The target is a DUF718 domain-containing protein.

Target sequence: MWSSKRASSPAAASSPTEVEPAAPDTARQRNPGRRIAQIVKLKPEFIDKYKEVHANVWPEVLKQIKECNIVDYSIWHEPDSRILFATFKYVGYDWAGDMEKMKENPKVREWWAMTDGWQESVVPGAVSSEVGKPSWWKPVEEVFFTP

Starting binder sequence: QRLTLEEFQEAMMQAMGAMLGSLMALYLRRAARRGEPMTEEDEEEMEEHLEETAEDMQQNPEYYMQQFAQYYLQQQRQRQQ

Modelled complex:
Amino acid sequence: MWSSKRASSPAAASSPTEVEPAAPDTARQRNPGRRIAQIVKLKPEFIDKYKEVHANVWPEVLKQIKECNIVDYSIWHEPDSRILFATFKYVGYDWAGDMEKMKENPKVREWWAMTDGWQESVVPGAVSSEVGKPSWWKPVEEVFFTP
Amino acid sequence: QRLTLEEFQEAMMQAMGAMLGSLMALYLRRAARRGEPMTEEDEEEMEEHLEETAEDMQQNPEYYMQQFAQYYLQQQRQRQQ
């Protein structure tokens, strides 16, 4: 399950971290992947169907997620607010290329068309996962992490 | 593993070259499926993707330096095989 959008804000070029550009002598820093969190709403009449299809995600979709350097992908459902929370780690270096590879896979597009129909985006102007600008899933800010 | 400054520069150039090549190949395949050459719209989309990557690097510089180093070391292993 994946939006074709980057987790960071695409429009306003906001800077949620104040990290200075790394100098060469910081090569010993540890950053084993970038954590991403996103939300969308799930239409209540599709809760059972959503759970059913995610109990047996299509192998072609799972393969594409892995090939696009996405690991630890999980989706959480809070039924009272009807929010789906997706989290994953991105471990690649070619963000734009990886997102385009997701979109170029016809099985991924078919999967997105199905799941988009069960969801409501909370991003103003969002059309679909395939169109992807603005993002279908809303990226949310990480405010705390401990390893 | 630690890289020298020159190795970091080489890693970045290699990774950026691979990113551009991969993106070009994707858009060429897309154009071929349409039965037509790449359009100005395709080129504009590619430029937007490159700008998104550049912005992401600015906001996550530590992450990308680590990824470029990993890519470089992987490429060095492949050259020795």

The structures here are computed rather than measured, so read every effect on binding as a prediction.

## Variant 1

Problem: Gln67, in the binder's third helix, hydrogen-bonds to the backbone of target Val91 and packs against target Tyr93. What does Gln67Ser do?

Solution: The variant is predicted to bind worse, so the starting design remains the parent. No reliable pose emerges, but serine is probably too short to reach this target loop.

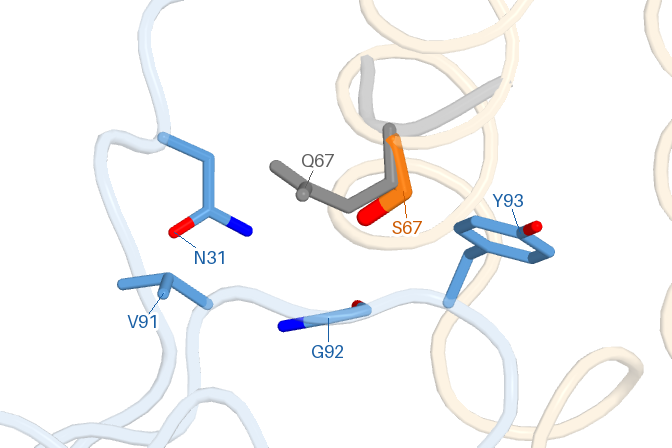
Gln67Ser overlaid on the parent's pose near target Val91 and Tyr93, with the old side chain gray, the new one orange and target residues blue. Only one of the repeated predictions is pictured each time, with dashes for its possible hydrogen bonds; the text counts only contacts that most of the models share.

## Variant 2

Problem: Gln59, in the binder's second helix, has no steady target contact. How does Gln59Leu fare?

Solution: It brings a predicted loss and is dropped. Its placement is uncertain, and the parent's contacts offer no explanation.

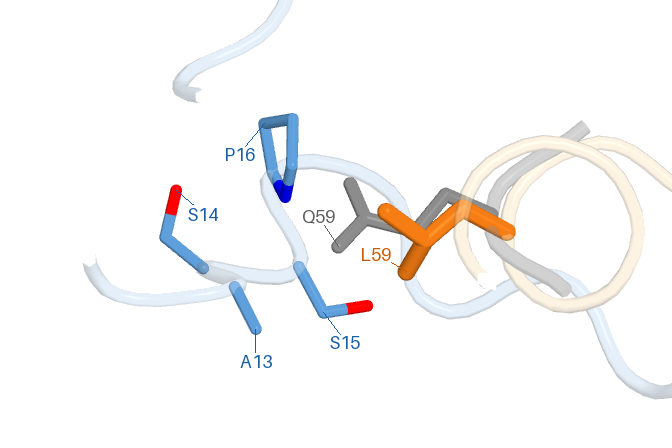
Gln59Leu overlaid on the parent's pose near target Ala13 to Pro16.

## Variant 3

Problem: Binder Tyr63, in helix 3, packs against target Gly33, Arg34 and Val91 and hydrogen-bonds to the backbone of Tyr90 and Gly92. What follows from Tyr63Phe?

Solution: Predicted binding is stronger, and this becomes the parent. In a shifted pose, phenylalanine touches target Gly33, Arg34 and Tyr90, while binder Tyr64 leaves target Tyr93. The site may reward ring packing more than it repays burying a hydroxyl.

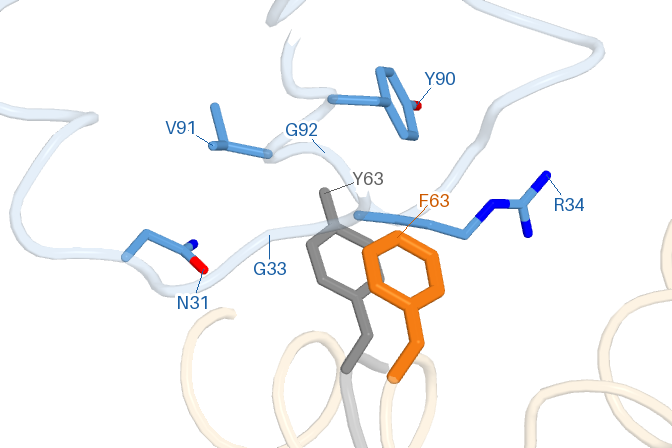
Tyr63Phe with target Gly33, Arg34, Tyr90, Val91 and Gly92.

## Variant 4

Problem: Binder His49, in helix 2, rests on target Ala96 and Glu100 and hydrogen-bonds to the latter. What is the effect of His49Asn?

Solution: Predicted binding is about the same, and the parent stays. Asparagine keeps only the packing on target Glu100, suggesting that the hydrogen bond is dispensable.

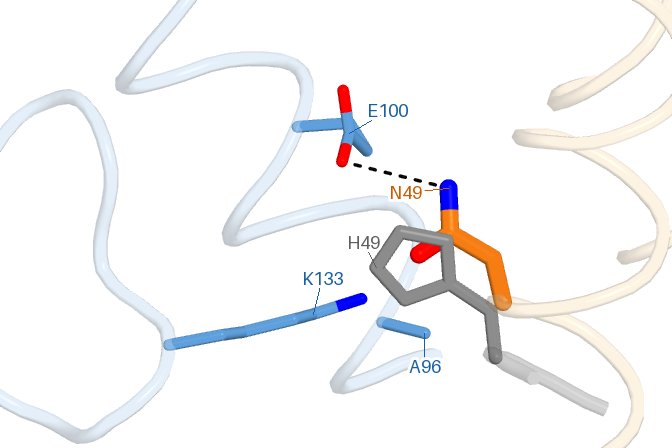
His49Asn with target Ala96 and Glu100.

## Variant 5

Problem: Tyr27, in the binder's first helix, just grazes target Glu100. How does Tyr27Phe compare?

Solution: No real change is predicted, so histidine and the rest of the parent stay as they are. Phenylalanine packs on target Glu100, but the pose moves, binder His49 loses that glutamate, and binder Arg30 loses its salt bridge to target Glu104. These changes may cancel out.

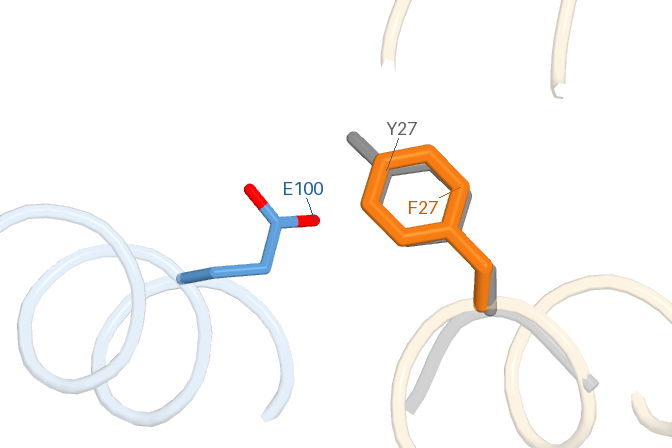
Tyr27Phe near target Glu100, with the parent overlaid on the new pose.

## Variant 6

Problem: Binder Asp56, in helix 2, forms a salt bridge with Arg34 on a target strand. What does Asp56Glu do?

Solution: The result is a large predicted loss, and aspartate stays. The complex cannot be modelled with confidence. Since the charge is unchanged, glutamate's extra carbon probably spoils the fit.

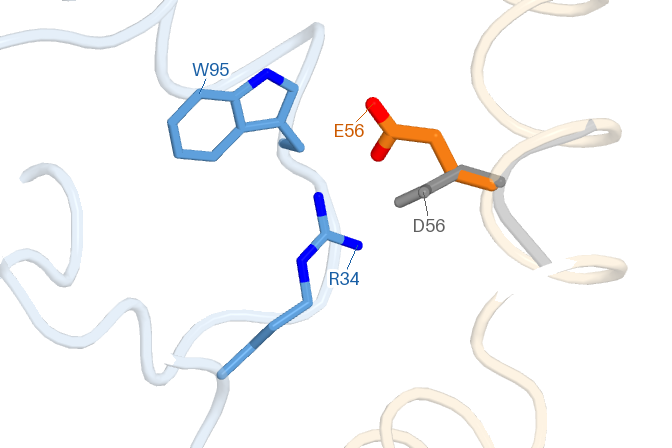
Asp56Glu overlaid on the parent's pose near target Arg34 and Trp95.

## Variant 7

Problem: Binder His49 still packs on target Ala96 and Glu100, hydrogen-bonding to Glu100. What happens with His49Leu?

Solution: This substitution is expected to enhance affinity and joins the parent. The pose adjusts, with leucine against target Glu100. Asparagine made the same contact without benefit, so leucine's nonpolar surface may better suit the glutamate's hydrocarbon stem.

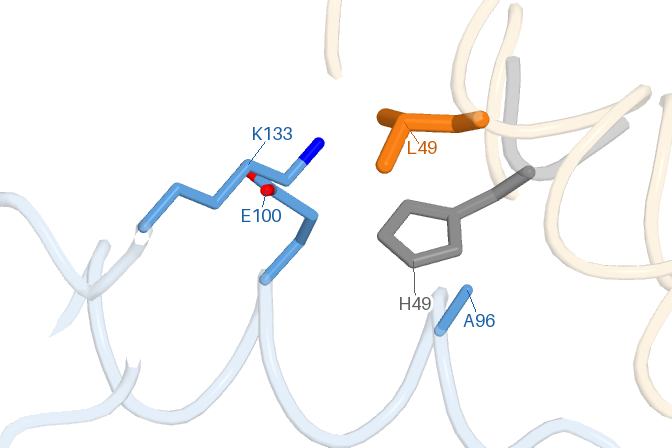
His49Leu with target Ala96 and Glu100.

## Variant 8

Problem: Binder Thr53, in helix 2, only brushes target Ala96. How does Thr53Asn fare?

Solution: It gives a predicted gain and is carried forward. Asparagine hydrogen-bonds to target Asp94 and the backbone of Trp95 and Ala96, and packs on Ala96. Its amide likely satisfies backbone groups left exposed at the start of this target helix. As the pose shifts, binder Tyr64 regains target Tyr93, though binder Glu48 loses its salt bridge to target Lys133.

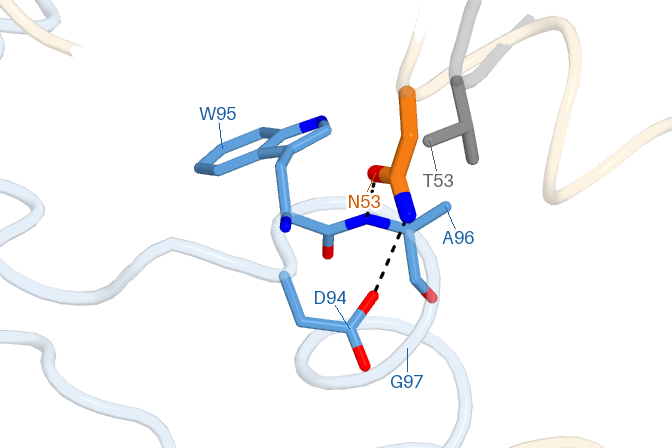
Thr53Asn with target Asp94, Trp95 and Ala96.

## Variant 9

Problem: Binder Arg30, in helix 1, packs and forms salt bridges with target Glu100 and Glu104, while binder Glu62, in helix 3, has no steady contact. What does Arg30Ile+Glu62Pro do?

Solution: Predicted binding is much weaker, and the pair is discarded. No dependable pose is found. Isoleucine cannot form salt bridges and proline may disturb the helix, so either could be responsible.

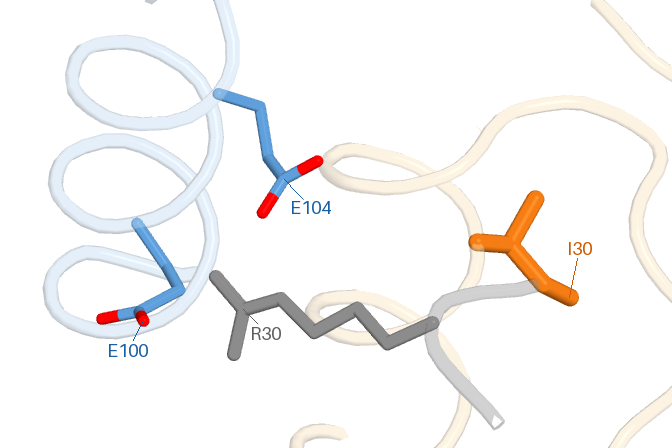
Arg30Ile overlaid on the parent's pose near target Glu100 and Glu104.

## Variant 10

Problem: Binder Leu20, in helix 1, makes no lasting target contact. What follows from Leu20Thr?

Solution: Predicted affinity holds level, and the parent is kept. The pose moves, but threonine also stays clear of the target, which probably explains the tolerance.

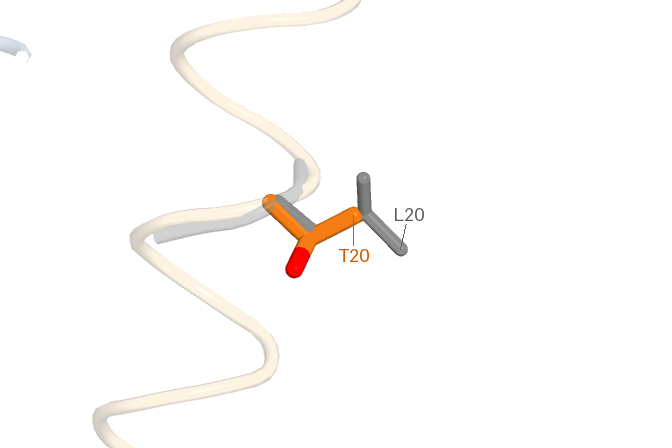
Leu20Thr, with no target residue close enough to draw.

## Variant 11

Problem: Arg2, in the binder's opening loop, packs against target Glu18 and forms a salt bridge with it. How does Arg2Ser compare?

Solution: The two are predicted to bind about equally, so arginine stays. Serine has no steady contact in the shifted pose. An exposed ion pair at a chain end may be worth little.

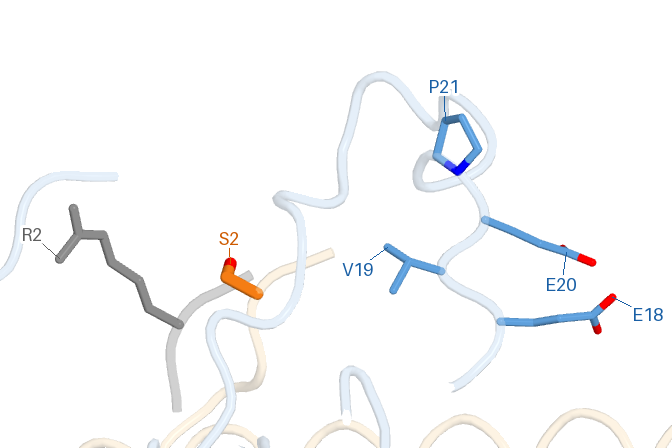
Arg2Ser with target Glu18 to Pro21.

## Variant 12

Problem: Binder Gln67 now hydrogen-bonds to the backbone of target Val91 and Gly92 and packs on Gly92 and Tyr93. What is the effect of Gln67Glu?

Solution: It is expected to reduce affinity sharply and is set aside. Glutamate merely grazes target Val91, and the shifted pose takes binder Ala15 and Phe68 off target Tyr93. Glutamate has the reach but cannot donate hydrogen bonds to backbone carbonyls. Together with the serine result, this suggests that both length and amide matter.

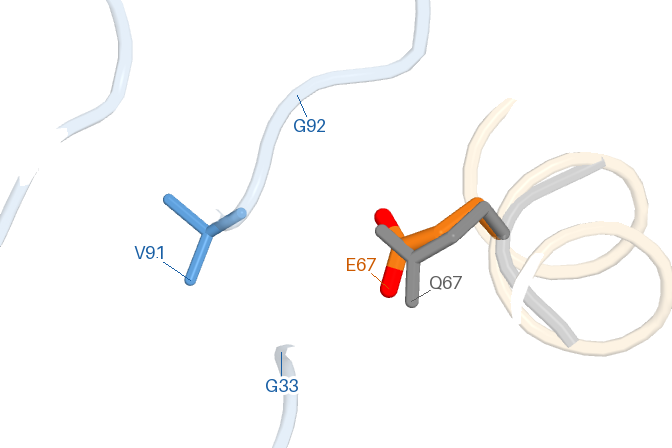
Gln67Glu near target Val91 and Gly92, with the parent overlaid on the new pose.

## Variant 13

Problem: Binder Asp56 pairs with target Arg34, while binder Gln59 has no steady partner. What happens with Asp56Ala+Gln59Tyr?

Solution: The variant is predicted to bind far worse and is dropped. Its pose is uncertain. Removing the salt bridge is a plausible cause, but this variant alone cannot separate the substitutions.

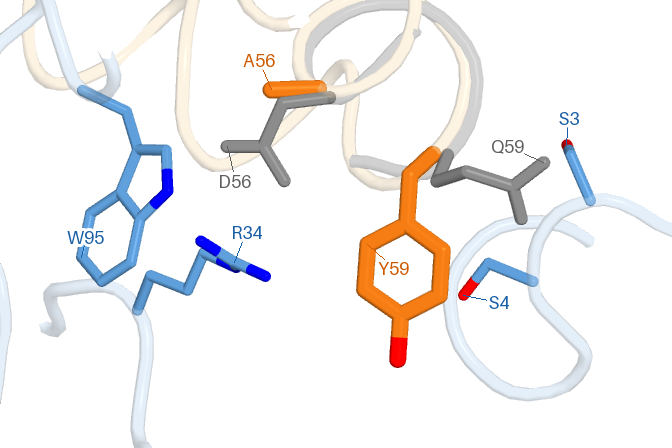
Asp56Ala+Gln59Tyr overlaid on the parent's pose near target Ser3, Ser4, Arg34 and Trp95.

## Variant 14

Problem: Binder Gln59 still lacks a steady target contact. What does Gln59Tyr do alone?

Solution: Predicted binding is essentially unchanged, and the parent stands. Tyrosine reaches target Ala12 in a shifted pose, apparently to little effect. This points to Asp56Ala as the main cause of the preceding loss. Why position 59 tolerates tyrosine here but not leucine in the earlier parent is unclear.

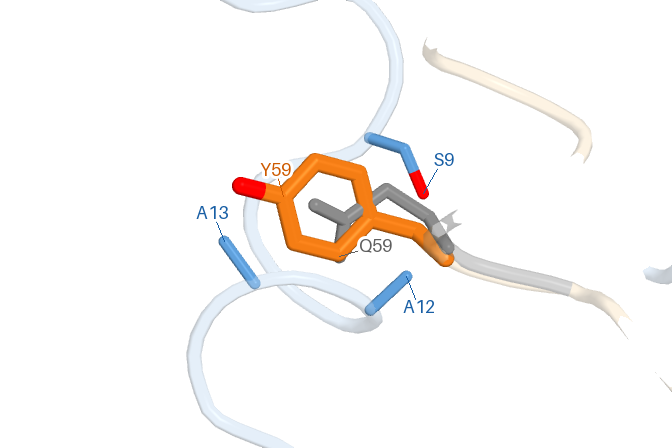
Gln59Tyr near target Ser9, Ala12 and Ala13, with the parent overlaid on the new pose.

## Variant 15

Problem: Binder Arg33, in helix 1, forms a salt bridge with target Glu104. How does Arg33Tyr fare?

Solution: Neither gain nor loss is predicted, so the parent stays. Tyrosine makes no steady contact, and binder Ala15 and Phe68 slip off target Tyr93. However, binder Arg29 now pairs with target Glu104, perhaps compensating.

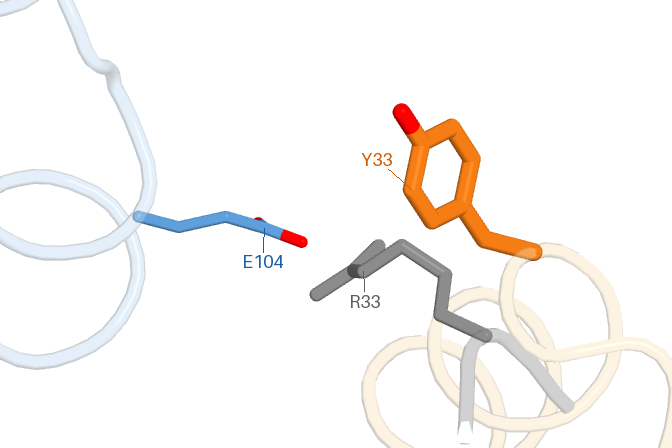
Arg33Tyr with target Glu104.

## Variant 16

Problem: Binder Tyr64, in helix 3, packs against target Tyr93. What follows from Tyr64Val?

Solution: A large predicted loss leaves tyrosine in place. Valine still touches target Tyr93, but the pose shifts and binder Ala15 and Ala18 lose that residue. The larger aromatic side chain may support the packing around it.

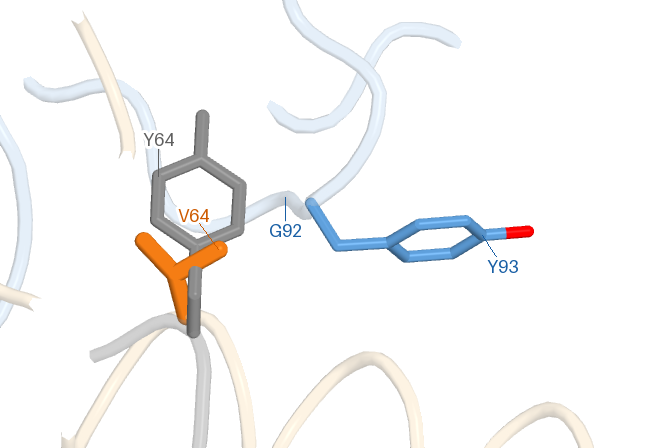
Tyr64Val near target Gly92 and Tyr93, with the parent overlaid on the new pose.

## Variant 17

Problem: With binder Tyr64 still against target Tyr93, how does Tyr64Leu compare?

Solution: Predicted binding is far weaker, and the parent is retained. No trustworthy pose results. Both aliphatic replacements do poorly, suggesting that nonpolar character cannot replace tyrosine's ring or hydroxyl.

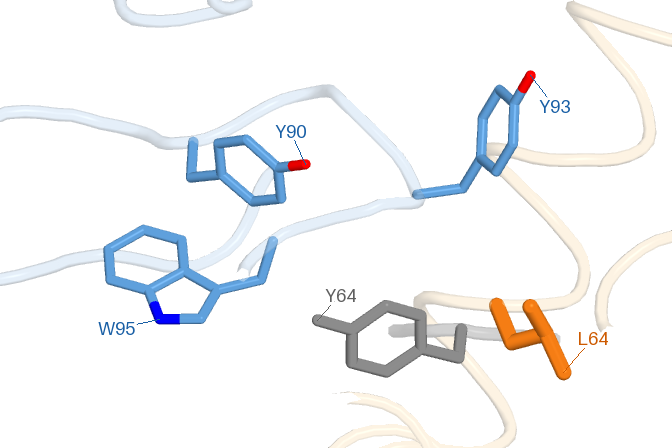
Tyr64Leu overlaid on the parent's pose near target Tyr90, Tyr93 and Trp95.

## Variant 18

Problem: Binder Leu50, in helix 2, has no steady target contact, and Asn60, in the following loop, lightly touches target Arg34. What does Leu50Met+Asn60Tyr do?

Solution: The pair is predicted to bind better and becomes the parent. Methionine makes no steady contact, while tyrosine and binder Asp56 both pack on target Arg34 in a shifted pose. An aromatic ring suits arginine's flat, charged end and may explain the gain, but neither substitution is tested alone.

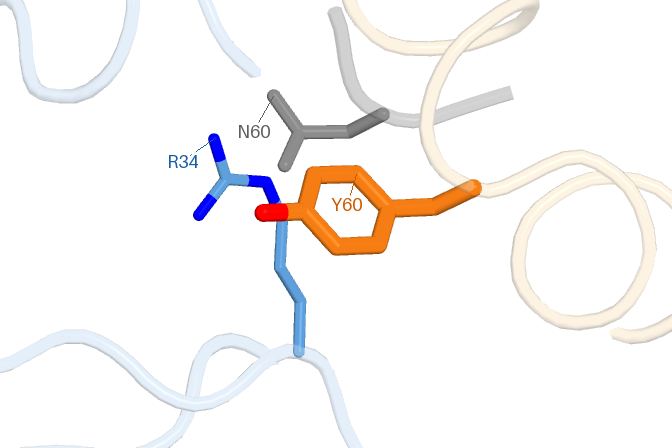
Asn60Tyr with target Arg34.

## Variant 19

Problem: Binder Glu45, in helix 2, has no steady target partner. What is the effect of Glu45Leu?

Solution: It is expected to reduce affinity greatly and is discarded. The pose is unreliable, and the parent's contacts do not explain the loss.

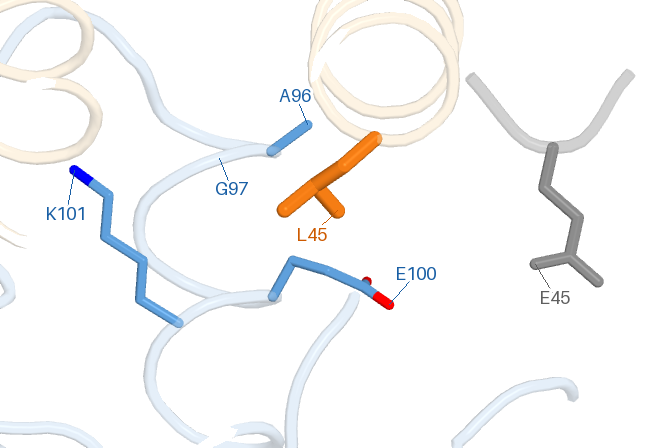
Glu45Leu overlaid on the parent's pose near target Ala96, Gly97, Glu100 and Lys101.

## What the predictions favor

The best design is variant 18, carrying His49Leu+Leu50Met+Thr53Asn+Asn60Tyr+Tyr63Phe. It is predicted to bind far better than the starting design, with a confidently modelled interface.

Final binder sequence: QRLTLEEFQEAMMQAMGAMLGSLMALYLRRAARRGEPMTEEDEEEMEELMEENAEDMQQYPEFYMQQFAQYYLQQQRQRQQ

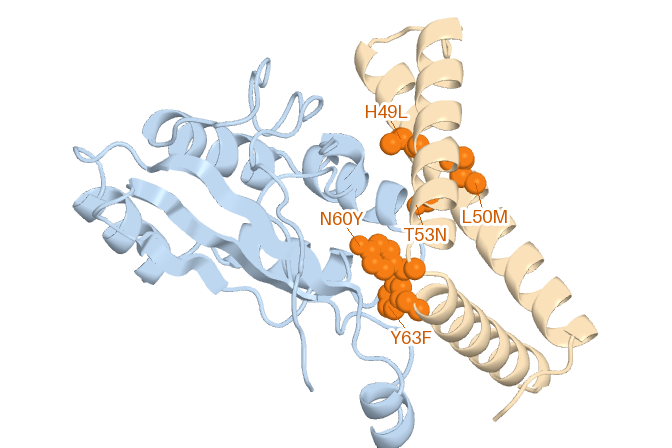
The final complex, with the target pale blue, the binder pale orange and side chains that differ from the start as orange spheres.

The predictions favor surrounding target Tyr93 with binder Ala15, Ala18, Met19, Tyr64, Phe68 and Tyr71. They also favor neutral amides that reach the nearby target backbone: binder Gln67 for Val91 and Gly92, and Asn53 for Trp95 and Ala96.

At target Arg34, the favored arrangement is a short acid at binder position 56 and phenylalanine at 63, probably helped by tyrosine at 60. Along the target helix bearing Glu100 and Glu104, it is nonpolar packing from binder Leu26 and Leu49 with positive charge nearby, supplied by Arg30 and the replaceable Arg33.

The predictions argue against lengthening or removing binder Asp56, shortening or charging Gln67, making Tyr64 aliphatic, and combining Arg30Ile+Glu62Pro. Binder positions 2 and 20 tolerate the substitutions tried, but leucine at 45 or 59 brings a predicted loss, so a position without target contacts is not necessarily free to change.